# Mutating a nanobody against a bS18 acetyltransferase

The starting design is a nanobody modelled against a mostly helical patch of its target, the [ribosomal protein bS18]-alanine N-acetyltransferase from Paracoccaceae. All structures and outcomes here are computed predictions, with no experiments to confirm them.

Target sequence: MTPKQMAKIHALSFKEPRPWSVKEFADLLASPHTHIVTSDNGFAFVQIAGPEAELLTIAVHPCARRNGEGSNLLKNVLGTAEAAQCEEIFLEVVETNEPAIALYHAYGFENRATRKDYYNGPNGVKSHAVVMHKKL

Starting nanobody: QVQLAETGGGLVQPGGARTLSCAASESVSSFVIMGWYRQAPGKPRELVAEIDNDGTTTYGDSLKGRFTISRDNAANTVNLQMNNLAPEDTALYYCNAFKEVDDVLNEYWGQGTQVTVSS

The predicted pose of the binder on its target:
């Protein structure tokens, strides 16, 4: 999967927060502390820094949703963090992304904090971010 | 505004061949990715083929080996060569493109062209 394909899938999946650029995905692939997890129609990036991991983003092509790919990607992200002997994993998600929040709860993530007006959405509307956390 | 126009649809016999063309209102090289999707009645839209601005191609899994995507910069088109057509290839075929605007990919669709493979 190329940075152009990642940017395409991300742009199809996100309006708030803004989708990431081709260059941003190329930079993530070049970063020594980020790891990609891929599926047929999706991807995720996890950053590993000592005992901590962060799920940076997860996206599945809309035409392929409801096939369990999001769950499989998340399982593989957790496996990558566990193999690196991380003690915990974090993520940030816009509070209106109910499907993603439900998925994260199903895999044992819990809400840790809310960051008010953190994301700039369409038409200048700001949204809260939920910080979620899982002990590994 | 970006406009995409598909041509080349119509009725074709089983085992036949057809070329679809997508013309754009701008240079086809200005798009990061261009491609073809199809939708049969009552079915979800699926990827047929795509080509990026470096010439890298991707094909839908069920279409491997029968279809070829290409970019023609001189004609300013992206073309889909379809061979050995079967009734299951009957669908509305859409041109699709992505252009980077302010570091974000924007999506554009054509109106579609019908391909009907007679039984």
């Amino acid at each position: 999967m190329t940075p152009k394909q990642m940017a395409k899938i991300h742009a199809l999946s996100f309006k708030e927060p803004r989708p990431w650029s081709v260059k941003e995905f190329a930079d993530l692939l070049a970063s020594p502390h980020t790891h990609i997890v891929t599926s047929d129609n999706g991807f995720a990036f996890v950053q590993i820094a000592g005992p901590e991991a962060e799920l940076l983003t997860i996206a599945v092509h809309p035409c392929a949703r409801r096939n369990g790919e999001g769950s499989n990607l998340l399982k593989n992200v957790l496996g990558t963090a566990e193999a690196a002997q991380c003690e915990e994993i974090f993520l940030e998600v816009v509070e209106t992304n109910e499907p993603a929040i439900a998925l994260y709860h199903a895999y044992g993530f819990e809400n840790r904090a809310t960051r008010k007006d953190y994301y700039n959405g369409p038409n200048g509307v700001k949204s809260h971010a939920v910080v979620m956390h899982k002990k590994l | 505004q970006v406009q995409l126009a598909e041509t080349g649809g119509g009725l074709v016999q089983p085992g036949g061949a057809r070329t679809l063309s997508c013309a754009a209102s701008e240079s086809v090289s200005s798009f990061v990715i261009m491609g073809w999707y199809r939708q049969a009645p009552g079915k979800p839209r699926e990827l047929v083929a795509e080509i990026d601005n470096d010439g890298t191609t991707t094909y839908g899994d069920s279409l491997k080996g029968r279809f070829t995507i290409s970019r023609d910069n001189a004609a300013n088109t992206v073309n889909l060569q379809m061979n050995n057509l079967a009734p299951e290839d009957t669908a509305l075929y859409y041109c699709n493109a992505f252009k980077e605007v302010d570091d974000v990919l924007n999506e554009y669709w054509g109106q579609g062209t019908q391909v009907t493979v007679s039984s």

Numbering runs sequentially along each chain, without an antibody scheme. The nanobody's CDR1 and CDR2 gather around target Lys4 and Lys8, while CDR3 lies against target Ala7, Lys8, Leu12 and Pro19. Framework Tyr37 hydrogen-bonds to target Lys8 and His61. Every mutation is in the nanobody, and each mutant is built from the best design so far.

## 1. Aspartate 54 to tyrosine

Asp54 in CDR2 forms a salt bridge with target Lys4. The binder with tyrosine here is a far weaker predicted hit than the starting design and is set aside. It has no reliable pose, possibly because a bulky neutral ring cannot replace the charge pair.

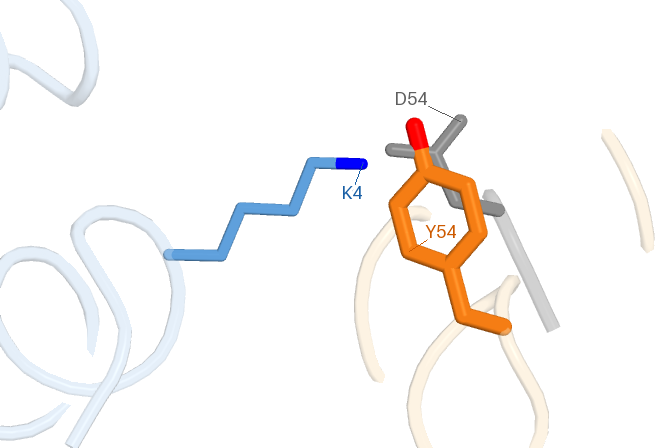
Aspartate 54 to tyrosine beside target Lys4, with the old side chain gray, the new one orange and the target residue blue. Dashes in these pictures mark polar contacts in a single prediction; the text follows the consensus of the predictions, so the two can differ.

## 2. Aspartate 54 to tryptophan, glutamate 107 to lysine

Asp54 pairs with target Lys4, and Glu107 in CDR3 grazes target Leu12. Together, these mutations shift predicted binding very unfavorably, and neither is kept. No dependable pose emerges. The missing acid at 54 is a plausible cause, but the charge reversal at 107 may contribute.

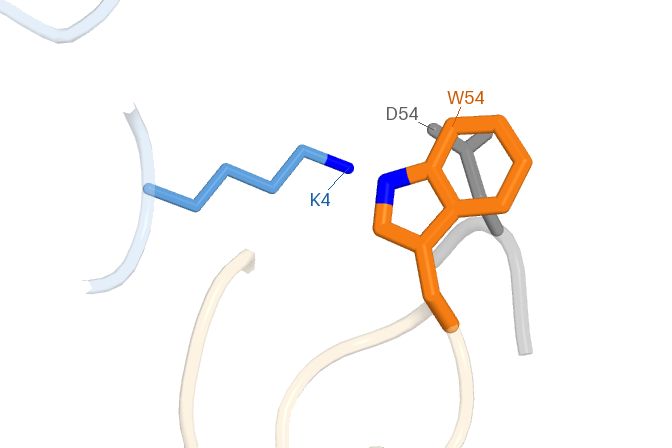
Aspartate 54 to tryptophan, with target Lys4.

## 3. Valine 104 to threonine

Val104 in CDR3 rests against target Pro19. The threonine form is predicted to perform worse than the best design so far and is dropped. Thr104 still meets Pro19, while binder Tyr37 loses its hydrogen bond to target Lys8 and gains contact with target Cys63. A hydroxyl probably suits the nonpolar proline ring less well than a methyl group does.

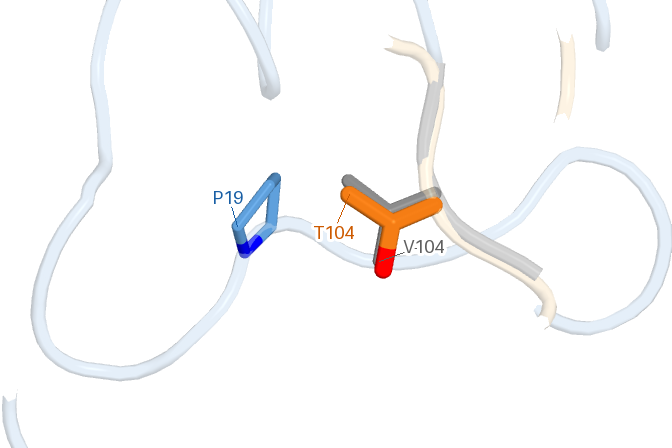
Valine 104 to threonine, with target Pro19.

## 4. Phenylalanine 98 to isoleucine

Phe98 in CDR3 lies against target Lys8 and Leu12. Introducing isoleucine is expected to lower binding sharply, so phenylalanine stays. The mutant cannot be placed with confidence. A smaller, branched side chain may fail to cover the leucine and the lysine's hydrocarbon stem as the flat ring does.

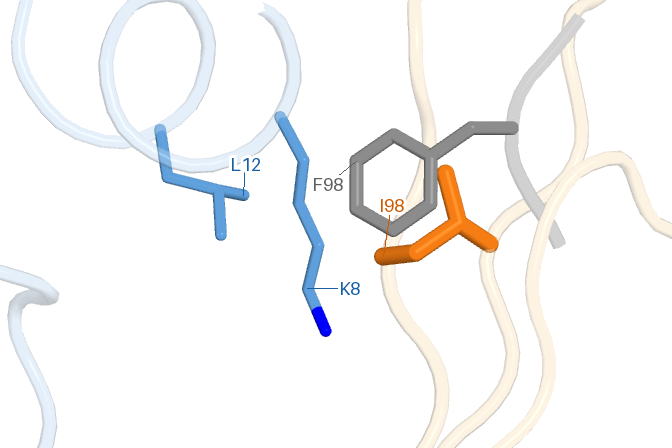
Phenylalanine 98 to isoleucine, with target Lys8 and Leu12.

## 5. Asparagine 53 to arginine

Asn53 in CDR2 hydrogen-bonds to target Lys4. In predicted binding, arginine makes the binder far inferior to the best design so far, and it is discarded. There is no trustworthy pose to inspect, but a long, positive side chain could both crowd and repel the lysine.

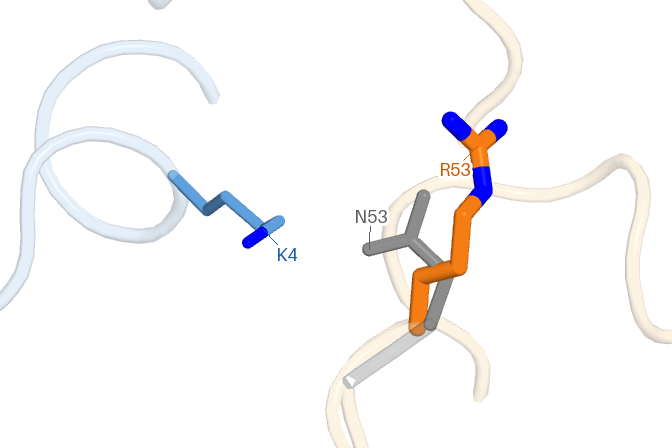
Asparagine 53 to arginine, with target Lys4.

## 6. Valine 32 to leucine

Val32 in CDR1 sits against target Lys4. The binder with leucine is a much weaker predicted hit than the best design so far, and valine remains. Leu32 keeps the Lys4 contact. In CDR3, Glu100 gains a hydrogen bond to the backbone of target Val22, but Val104 leaves target Pro19. The longer side chain may alter how the whole nanobody sits.

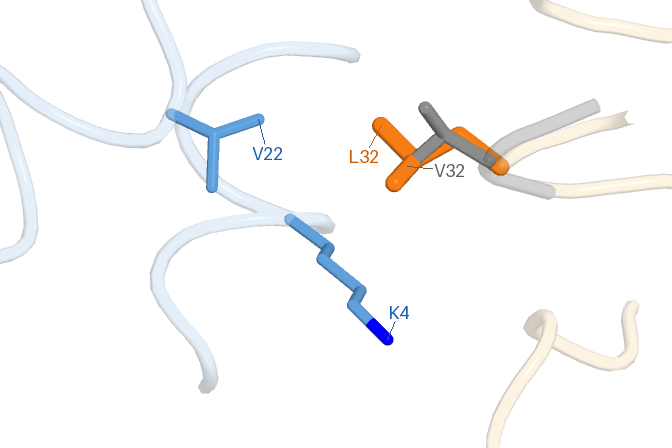
Valine 32 to leucine, with target Lys4 and Val22.

## 7. Asparagine 53 to aspartate

The amide of Asn53 hydrogen-bonds to target Lys4. Aspartate, placed in the best design so far, shifts predicted binding unfavorably and is not retained. It forms a salt bridge with Lys4, but binder Tyr37 and Thr58 lose their hydrogen bonds to target Lys8 and Gln5, respectively. With binder Asp52 and Asp54 already around Lys4, a small neutral partner may fit better than a third acid.

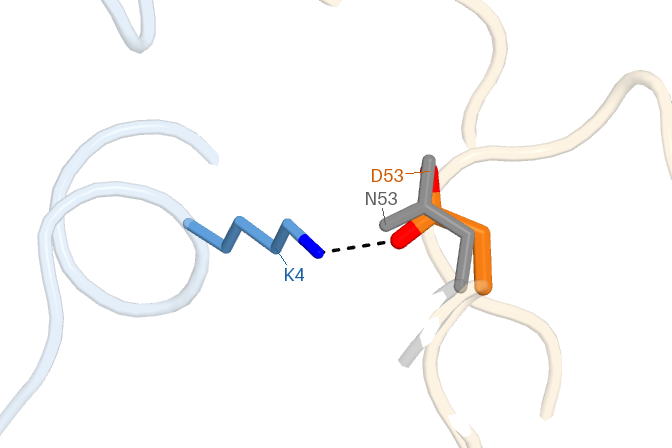
Asparagine 53 to aspartate, with target Lys4.

## 8. Isoleucine 33 to phenylalanine

Ile33 in CDR1 touches target Lys4 and Lys8. The phenylalanine form is predicted to perform better than the best design so far and is carried forward. Its ring meets both lysines and also target Gln5. This broader cover of the helix seems to outweigh the loss of binder Asp52's packing against Lys4 and of the hydrogen bonds from binder Tyr37 to Lys8 and binder Thr58 to Gln5.

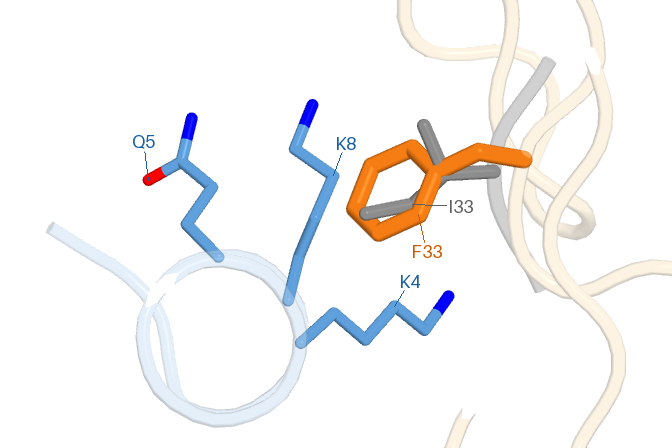
Isoleucine 33 to phenylalanine, with target Lys4, Gln5 and Lys8.

## 9. Phenylalanine 33 to tyrosine, asparagine 53 to tryptophan

Phe33 covers target Lys4, Gln5 and Lys8, and Asn53 hydrogen-bonds to Lys4. Introducing both mutations is expected to lower binding greatly, so the pair is dropped. No convincing pose is found. Extra bulk around Lys4 may be responsible, though neither mutation can be singled out.

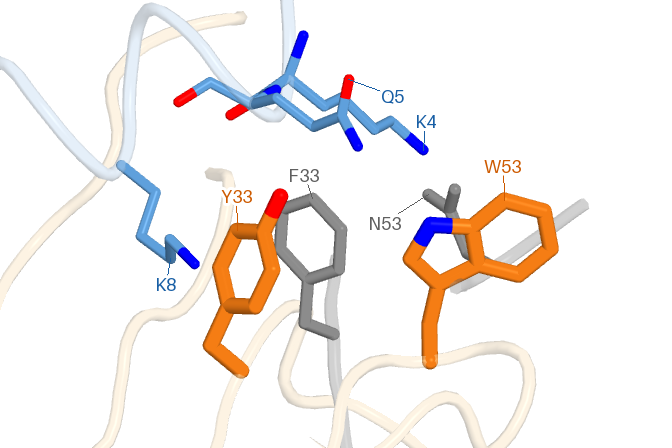
Phenylalanine 33 to tyrosine and asparagine 53 to tryptophan, with target Lys4, Gln5 and Lys8.

## 10. Valine 104 to methionine, glutamate 107 to alanine

In CDR3, Val104 contacts target Pro19, while Glu107 only brushes target Leu12. In predicted binding, the pair makes the binder superior to the best design so far, and both are kept.

Met104 reaches target Pro19 and Ser21, and Ala107 makes no lasting contact. Binder Tyr37 hydrogen-bonds to target His61 and now packs against it and target Cys63, while binder Asp52 loses its salt bridge to target Lys4. Methionine's longer reach along the loop may help, but so may removing the glutamate.

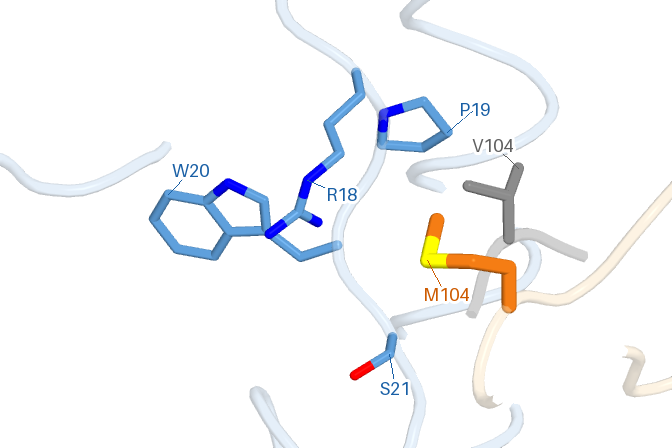
Valine 104 to methionine, with target Arg18, Pro19, Trp20 and Ser21.

## 11. Glutamate 50 to aspartate

Glu50 in CDR2 both packs against target Lys8 and forms a salt bridge with it. The binder with aspartate is a stronger predicted hit and becomes the best design so far. Asp50 keeps the bridge without the packing, and binder Asp52 regains its bridge to target Lys4. The shorter acid may let CDR2 engage both lysines more comfortably.

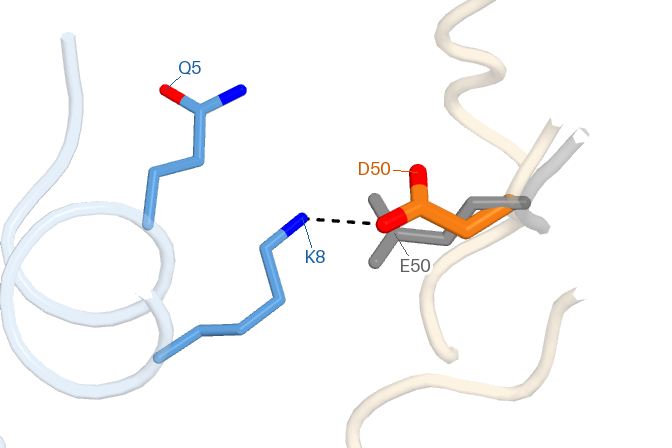
Glutamate 50 to aspartate, with target Gln5 and Lys8.

## 12. Phenylalanine 98 to tyrosine

Phe98 covers target Lys8 and Leu12. Tyrosine, placed in the best design so far, shifts predicted binding very unfavorably and is discarded. The pose is uncertain, but the hydroxyl may lack room or a polar partner. Taken with the isoleucine result, this suggests a site suited to a plain aromatic ring.

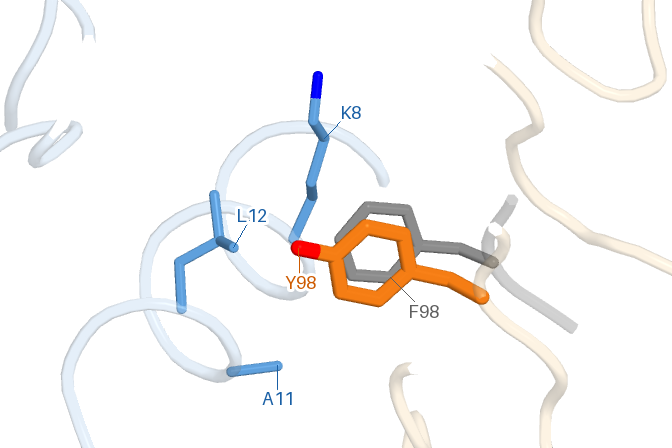
Phenylalanine 98 to tyrosine, with target Lys8, Ala11 and Leu12.

## 13. Aspartate 54 to leucine, aspartate 103 to phenylalanine

Asp54 bridges to target Lys4, and Asp103 in CDR3 skims target Ser21. The double mutant is predicted to perform far worse than the best design so far and is set aside. Leu54 has no stable contact, and Phe103 only grazes target Ser21 and Val22. Binder Phe98 gains contact with target Ala11, but binder Asp52 loses its bridge to Lys4. Depriving that lysine of two salt bridges is a likely cost, although the mutations' effects cannot be separated.

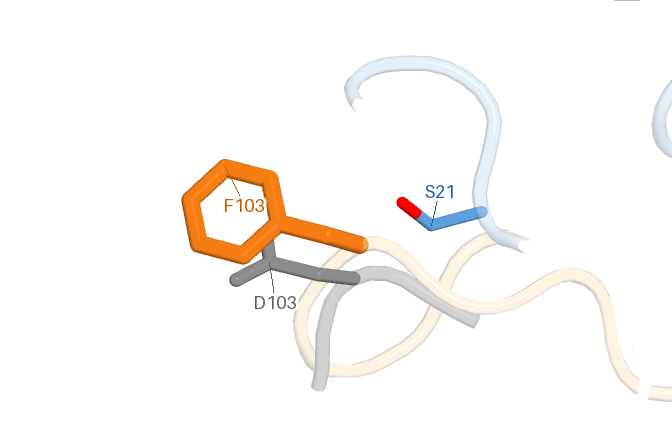
Aspartate 103 to phenylalanine, with target Ser21.

## 14. Valine 32 to glutamate

Val32 lies against target Lys4. In predicted binding, glutamate makes the binder inferior to the best design so far, so valine stays. Glu32 touches Lys4 without forming a salt bridge. Binder Asp52 loses its own bridge to that lysine, and binder Leu105 loses contact with target Val22. As with leucine, a longer side chain here seems to disturb contacts elsewhere.

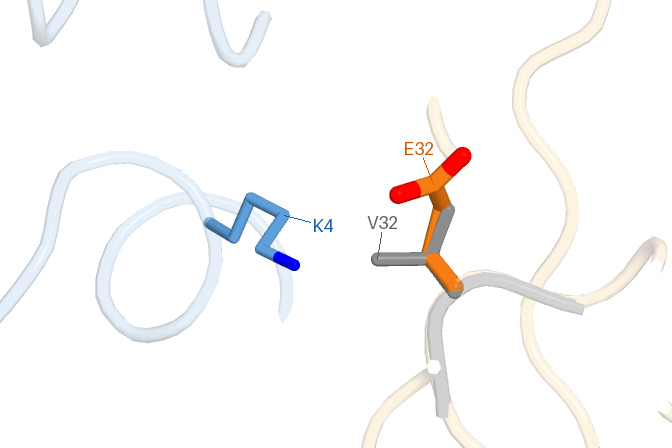
Valine 32 to glutamate, with target Lys4.

## 15. Leucine 105 to lysine

Leu105 in CDR3 nestles among target Ala7, Lys8 and Val22. Introducing lysine is expected to lower binding steeply, and it is not kept. No reliable pose results, perhaps because a positive charge is costly in a largely nonpolar site beside another lysine.

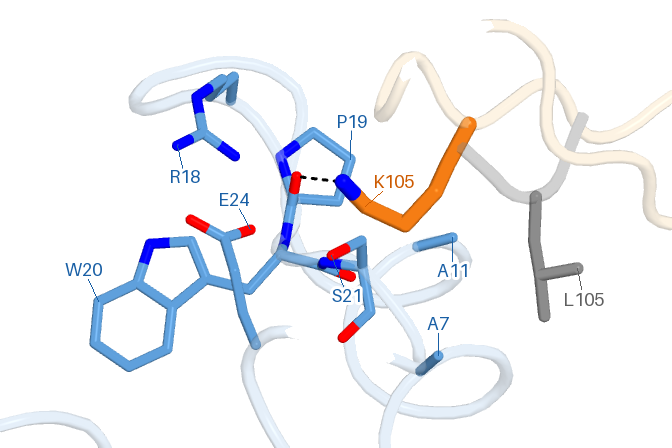
Leucine 105 to lysine, with target residues including Ala7, Ala11, Pro19 and Trp20.

## The best design and what the target wants

Mutant 11 is the best overall, with a confidently modelled interface and far better predicted binding than the start. It carries isoleucine 33 to phenylalanine, glutamate 50 to aspartate, valine 104 to methionine and glutamate 107 to alanine.

Final nanobody: QVQLAETGGGLVQPGGARTLSCAASESVSSFVFMGWYRQAPGKPRELVADIDNDGTTTYGDSLKGRFTISRDNAANTVNLQMNNLAPEDTALYYCNAFKEVDDMLNAYWGQGTQVTVSS

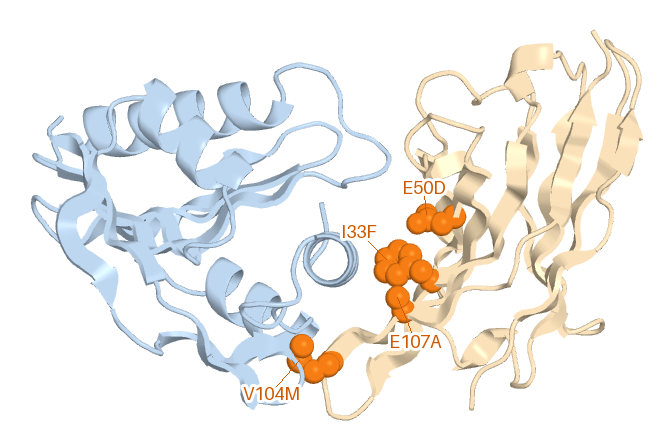
The final complex, with the target pale blue, the binder pale orange and side chains that differ from the start as orange spheres.

The predictions favor a binder built around target Lys4 and Lys8. Short acids at binder positions 50, 52 and 54 pair with their charges, supported by neutral Asn53, while compact Val32 and the rings of Phe33 and Phe98 supply packing. In CDR3, nonpolar side chains are favored at 104, against target Pro19, and at 105, against target Ala7, Lys8 and Val22. Framework Tyr37, Arg45 and Leu47 meet target Cys63, and framework Asp61 pairs with target Arg66, though no mutant tests these positions.

The predictions argue against replacing the binder's acid at 54, lengthening residue 32, placing a charge at 53, exchanging Phe98 for isoleucine or tyrosine, and adding polarity at 104 or 105.